# Side-chain swaps in a nanobody against a DUF4168 domain-containing protein

The starting design was a 114-residue nanobody whose three binding loops, the CDRs, sat against a largely helical surface of a DUF4168 domain-containing protein. All structures and binding effects described here were predicted by computer, not measured in a laboratory.

Target sequence: MKPLLMALLLAVPLPPMAMDVQEAKDYLGQEYAHCANWFLIMREVAARSFPPGLDRNMAMAQQEELAQAAFERSAEATSRETALARAKASMESMKARMQNSLDNLPVIADEYAYPCKALMDSPEARLQFWLEQK

Starting nanobody: QVQLVESGGGLVQVGGSLRLSCVVSGSSIFLYTIGWYRQAPGKRREMVADILGNEEIDYAGSVKGRFTISRDNAKKTSYLQMNNVKPEDTGVYYCRLEGFFEYWGQGTQVTVSS

Co-folded model of the target and the binder:
């Protein structure tokens, strides 16, 4: 009886190792901090892509609003202090990769353009992605 | 357009106090580093104080304990409180905003009289 019960218990599949919810939120917080800086870079792009006027002002304001929203979500997922530290490190990394020139925007664009849009539009889908890792 | 406007400069006696302000327009500042720099006649521009987006502060050794930098993100403003000023503090004080690009104000003159 004991050996058979032990064998039955060992034969039951263990649930897959799921990432802790707080750990998944921590990864999300890091992504939001990266995206906040991506949107600040896109604000600089908007400032240079439009002539002076309402269209430029609206495009710049949209990017600033996205940057603030992404930062607030990063801070909520972790802490304001952690989000600020991550945002500082992220901007330094992006500047270095682009060699301080918007002419090199394509070096990072695939990493951030669509993924940041998707993250802002569907945060629950991205949280689920992280919960299913490791 | 991002613009930085310094104010509060002027004449101050040795040992006195002065408060400089830097107002930023055309951008938020909460993720950016703000710095104060100064240039004395015949010298290179030097860092005085930096306040980072995470509110870490760094001071030049020559002003530590006498000057205090702060920021108010809601007002898009940085302040430099200058206490116990010395003749070597004389110069033009510039505000710097650093994000992807760096932006500078036009400066405000501080003259320390003996």
């Amino acid at each position: 009886m004991k050996p058979l019960l032990m064998a039955l218990l060992l034969a039951v599949p263990l649930p897959p190792m799921a990432m802790d919810v707080q750990e998944a939120k921590d990864y999300l917080g890091q992504e939001y901090a990266h995206c906040a800086n991506w949107f600040l870079i896109m604000r600089e792009v908007a400032a240079r892509s439009f002539p002076p006027g309402l269209d430029r002002n609206m495009a710049m304001a949209q990017q600033e609003e996205l940057a603030q929203a992404a930062f607030e979500r990063s801070a909520e997922a972790t802490s304001r202090e952690t989000a600020l530290a991550r945002a500082k490190a992220s901007m330094e990394s992006m500047k270095a990769r682009m060699q301080n020139s918007l002419d090199n925007l394509p070096v990072i664009a695939d990493e951030y353009a669509y993924p940041c849009k998707a993250l802002m539009d569907s945060p629950e889908a991205r949280l689920q992605f992280w919960l299913e890792q490791k | 357009q991002v613009q930085l406007v310094e104010s509060g400069g002027g004449l101050v006696q040795v040992g006195g106090s002065l408060r400089l302000s830097c107002v930023v327009s055309g951008s938020s500042i909460f993720l950016y580093t703000i710095g104060w720099y100064r240039q004395a006649p015949g010298k290179r521009r030097e860092m005085v104080a930096d306040i980072l987006g995470n509110e870490e502060i760094d001071y030049a050794g020559s002003v530590k304990g006498r000057f205090t930098i702060s920021r108010d993100n809601a007002k898009k403003t940085s302040y430099l409180q200058m206490n116990n000023v010395k003749p070597e503090d004389t110069g033009v004080y510039y505000c710097r905003l650093e994000g992807f690009f760096e932006y500078w104000g036009q400066g405000t003159q501080v003259t320390v009289s003996s």

Residues are numbered sequentially along each chain, not by an antibody scheme. In CDR1, F30, L31 and Y32 covered a patch formed by target L40, Q68 and F71, while the backbones of G26 and S28 hydrogen-bonded to target R43 and E64, respectively. In CDR2, L52 lay against target K88 and N54 against target L84.

In CDR3, E98 formed a salt bridge with target K95, which also hydrogen-bonded to the backbone of binder G99. Binder F100 nestled among target I41, M91, K95, M98 and the N100–L102 loop. Binder F101 rested on target E44, R48 and L102, and binder Y103 hydrogen-bonded to target E44.

## 1. F30H

The CDR1 swap F30H was predicted to weaken binding relative to the starting design. The phenylalanine had rested against target Q68 and F71, and with histidine the nanobody could not be placed reliably. A smaller, more polar ring was probably a poorer partner for the target's aromatic F71. The starting design remained the current lead.

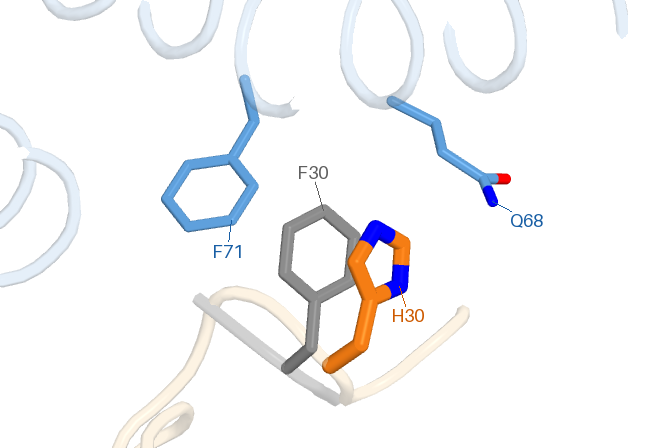
F30H beside target Q68 and F71, with the old side chain in gray, the new one in orange and target residues in blue. These views use one predicted model apiece and draw its polar contacts as dashes; the text counts only contacts that most of the models share.

## 2. L31I

L31I, one position along, was predicted to be harmful and was dropped. Leucine had contacted target L40 and F71, whereas the mutant gave no trustworthy binding geometry. Isoleucine is similarly hydrophobic but branches closer to the backbone, which suggests that shape mattered at this patch.

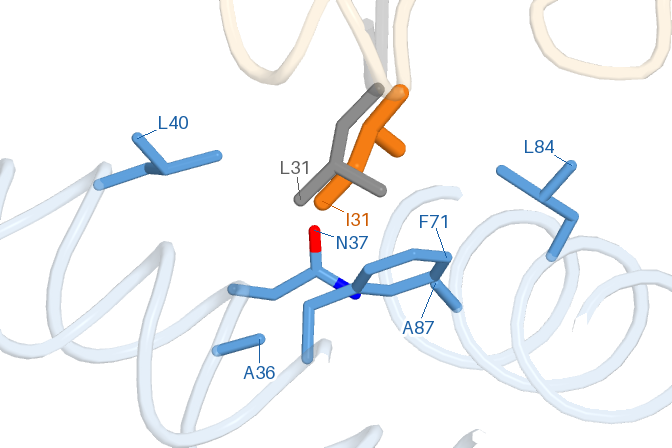
L31I with target A36, N37, L40, F71, L84 and A87.

## 3. I29L

Swapping CDR1 isoleucine for leucine, I29L, was predicted to strengthen binding. Neither residue made a lasting contact with the target, and elsewhere binder L52 eased away from target K88, so the contacts did not explain the gain. This mutant became the current lead.

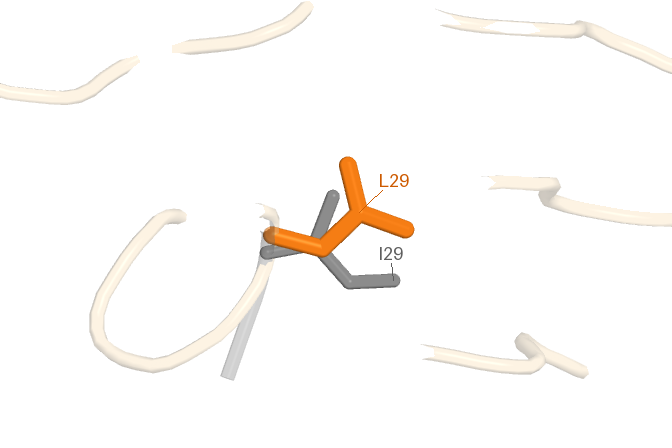
I29L, with no target residue close enough to be drawn.

## 4. F30H

On the I29L background, F30H was predicted to weaken binding sharply. In the current lead, the phenylalanine lay against target A67, Q68 and F71, and histidine again left the complex uncertain. Seeing this in both backgrounds supported a preference for a nonpolar ring, and F30 stayed.

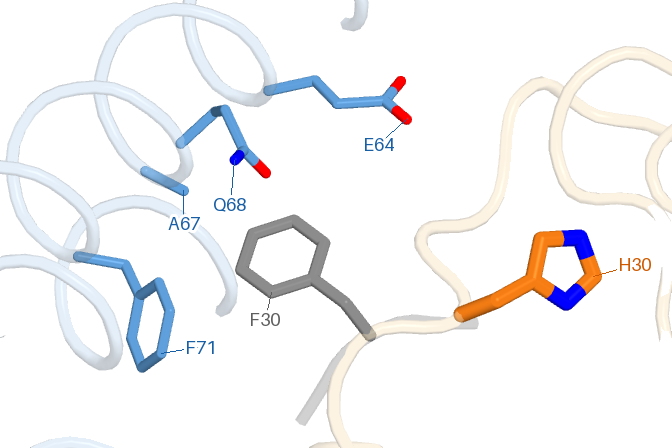
F30H with target E64, A67, Q68 and F71.

## 5. L52Y

In CDR2, L52Y was predicted to be harmful. Leucine had only grazed target K88, and tyrosine settled against it more fully. However, binder Y103 lost the hydrogen bond it made to target R48 in the current lead. The bulkier ring may have shifted the nanobody, gaining a local contact at the expense of a distant one. Leucine was retained.

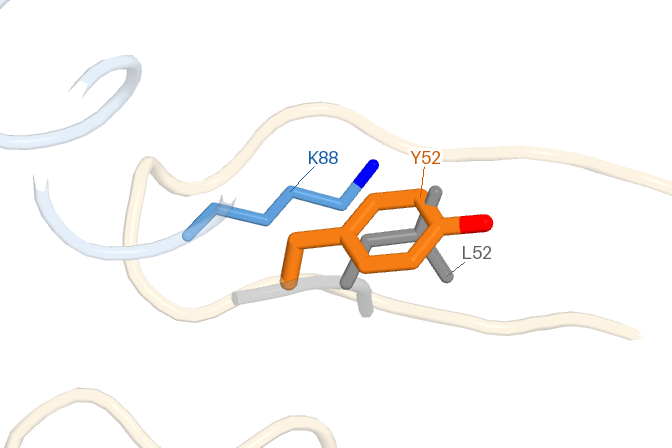
L52Y beside target K88.

## 6. L52R

Arginine at the same site, L52R, was predicted to weaken binding greatly and was discarded. Where leucine had brushed target K88, the mutant yielded no dependable arrangement to inspect. Like tyrosine, arginine may have been too large, and it would also have brought a positive charge near that lysine.

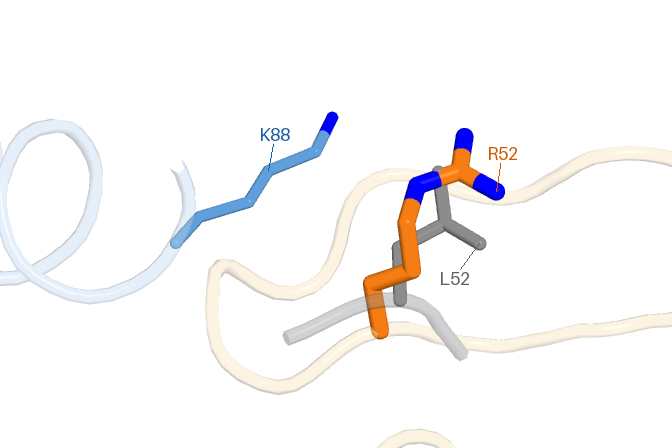
L52R beside target K88.

## 7. E98D

The CDR3 swap E98D was predicted to weaken binding. Aspartate preserved the salt bridge to target K95, but binder Y32 lost contact with target L40, while binder S27 gained a hydrogen bond to target R43. Reaching the same lysine with a shorter acid may have pulled the loops into a less favorable position. The current lead kept glutamate.

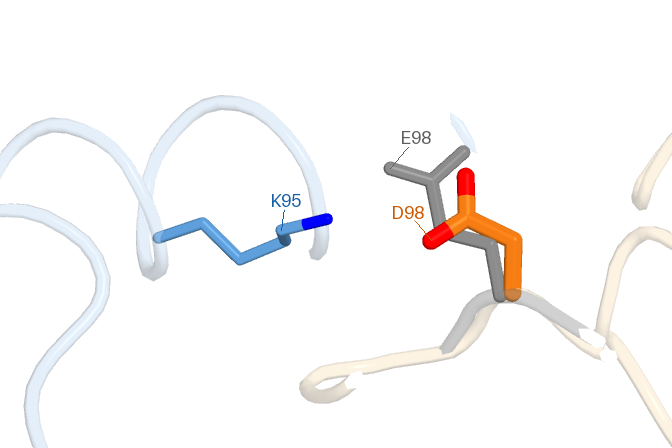
E98D beside target K95.

## 8. L31Y

L31Y was predicted to be harmful. In the current lead, this CDR1 leucine touched target L40, F71 and A87. Tyrosine kept those partners, reached target L84 and hydrogen-bonded to target N37. Binder F30 also gained contact with target L40, but the bond from binder Y103 to target R48 disappeared.

Added contacts were therefore no guarantee of improvement. Together with L31I, this suggested a site suited to leucine's size and shape, and L31 stayed.

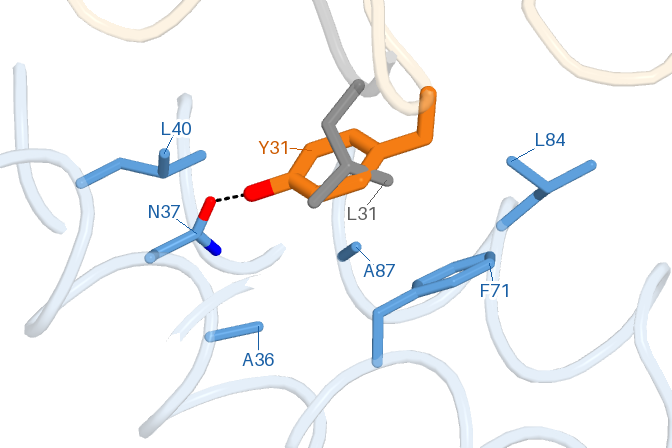
L31Y among target A36, N37, L40, F71, L84 and A87.

## 9. G26N

At the start of CDR1, G26N was predicted to be harmless, leaving binding about the same. Glycine's backbone hydrogen bond to target R43 gave way to glancing contacts with target R43 and M60, and binder L52 closed back onto target K88. The losses and gains may have cancelled out. The swap was not carried forward.

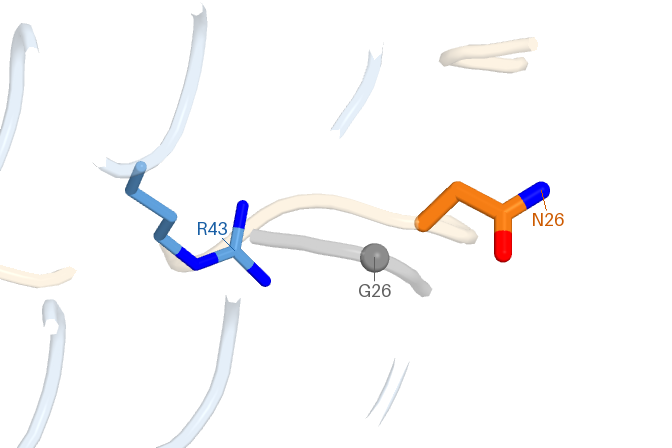
G26N beside target R43.

## 10. F100V

F100V, in CDR3, was predicted to weaken binding and was set aside. Valine still touched target I41 and M91, added target L40 and E44, and made a backbone hydrogen bond to target K95. It no longer reached target M98 or the N100–L102 loop. The larger phenylalanine apparently spanned this partly hydrophobic site in a way that valine could not.

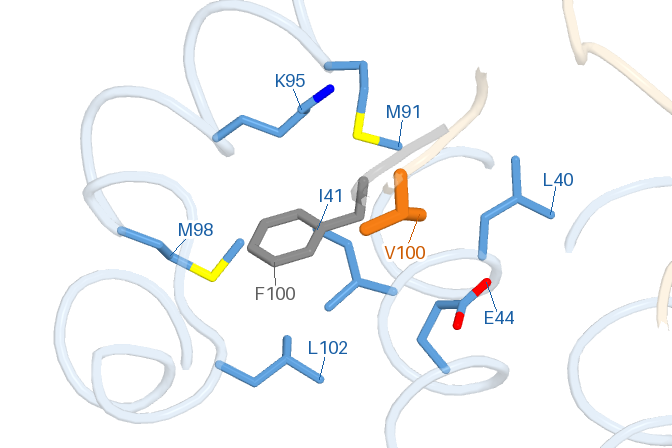
F100V among target L40, I41, E44, M91, K95, M98 and L102.

## 11. F101D

The neighboring swap F101D was predicted to be very harmful. The ring had lain across target E44, R48 and L102, and no convincing complex emerged with aspartate. A short acid would offer little surface to the leucine or to the carbon stems of the charged residues, and target E44 might repel it. F101 was kept.

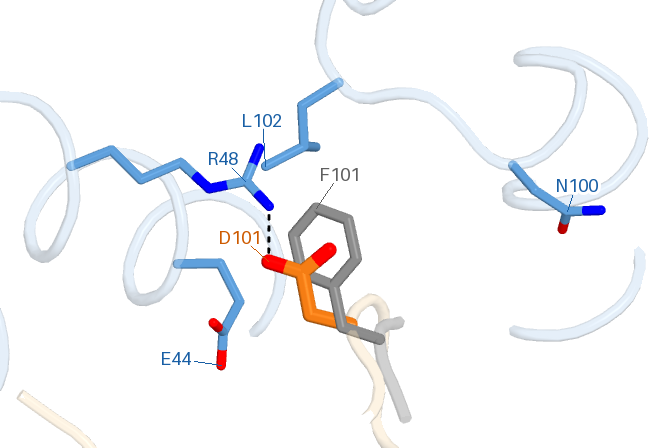
F101D with target E44, R48, N100 and L102.

## 12. Y32K

Back in CDR1, Y32K was predicted to strengthen binding greatly. Tyrosine had leaned on target L40, which lysine only skimmed. Meanwhile, binder F30 gained contact with target L40, and binder L52 settled against target K88.

Removing the ring may have let these hydrophobic residues seat better. A positive charge might also have suited nearby target E44 and E64, although no salt bridge was seen. This mutant, carrying I29L+Y32K, became the current lead.

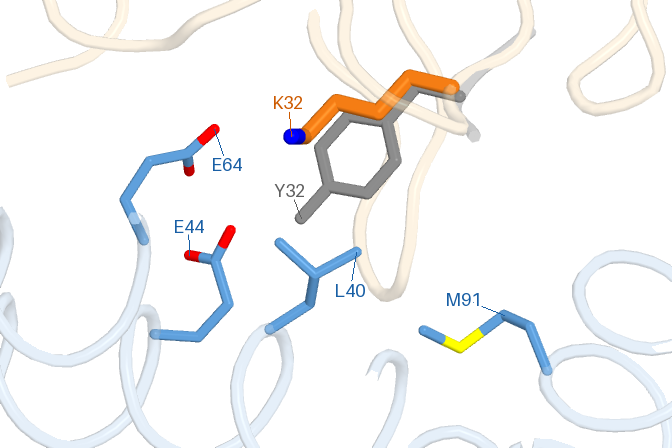
Y32K with target L40, E44, E64 and M91.

## 13. G53S

G53S, in CDR2, was predicted to be helpful. Glycine had made faint contact with target L84, and serine lightly touched both that residue and target K88. So small a difference did not clearly explain the gain, though serine's more restricted backbone may have steadied the loop. The swap joined I29L+Y32K in the current lead.

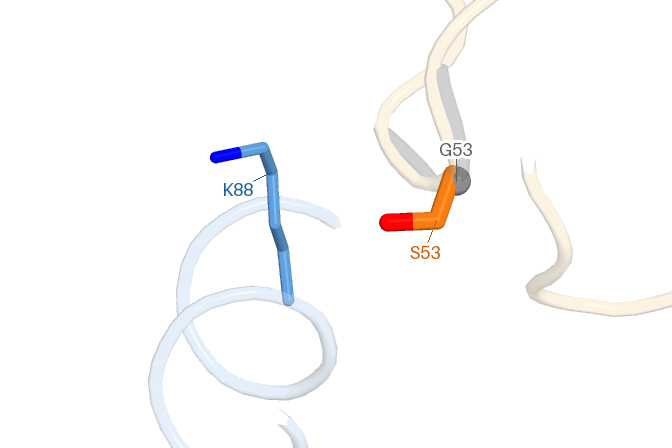
G53S beside target K88.

## 14. G99P

The CDR3 swap G99P was predicted to weaken binding severely. Glycine's backbone had hydrogen-bonded to target K95, and the mutant's position on the target was unresolved. Proline lacks a backbone amide hydrogen and allows few backbone angles, so it probably disturbed the loop shape that supported this bond. Glycine was retained.

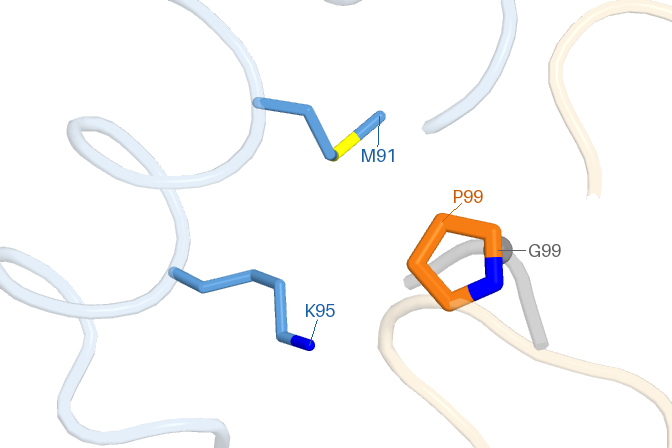
G99P with target M91 and K95.

## 15. F101N

F101N was predicted to be strongly harmful, and the current lead stood. Asparagine hydrogen-bonded to target E44 but gave up the ring's broad contact with target E44, R48 and L102. In CDR2, binder N54 lost contact with target K88, and binder E55 lost both its salt bridge to target R80 and its contact with target L84.

Since neutral asparagine and charged aspartate both fared badly, loss of the ring was a likelier common cause than charge alone.

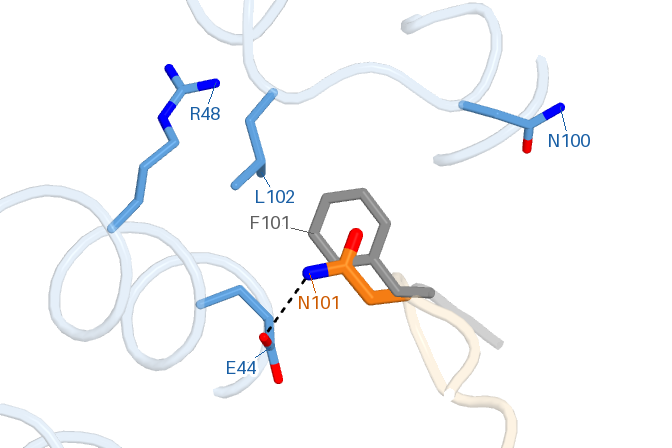
F101N with target E44, R48, N100 and L102.

## The final design and what this target wants

The best design carried I29L+Y32K+G53S. It was predicted to bind far more strongly than the starting nanobody, and its interface was modelled with confidence.

Final nanobody: QVQLVESGGGLVQVGGSLRLSCVVSGSSLFLKTIGWYRQAPGKRREMVADILSNEEIDYAGSVKGRFTISRDNAKKTSYLQMNNVKPEDTGVYYCRLEGFFEYWGQGTQVTVSS

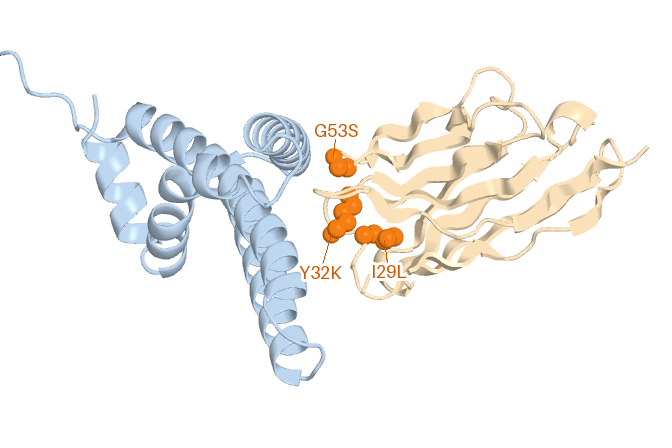
The whole final complex, with the target in pale blue, the binder in pale orange and the side chains that differ from the start as orange spheres.

The predictions favored well-fitted hydrophobic side chains in CDR1 and CDR3. In CDR1, that meant phenylalanine at binder position 30 and leucine at 31, both against target L40 and F71. In CDR3, it meant phenylalanine at 100, reaching from target I41 and M91 to the N100–L102 loop, and at 101, covering target E44, R48 and L102.

Polar contacts surrounded these anchors. Target K95 was best served by glutamate at binder position 98 and glycine at 99. In the final model, binder S28, E55 and Y103 also paired with target E64, R80 and R48, respectively, though no swap tested those positions.

The predicted gains came beside the anchors, from leucine at binder position 29, lysine at 32 and serine at 53, while position 26 tolerated asparagine. The predictions argued against smaller or more polar replacements for the interface phenylalanines, isoleucine or tyrosine at 31, a bulkier or positive residue at 52, a shorter acid at 98 and proline at 99.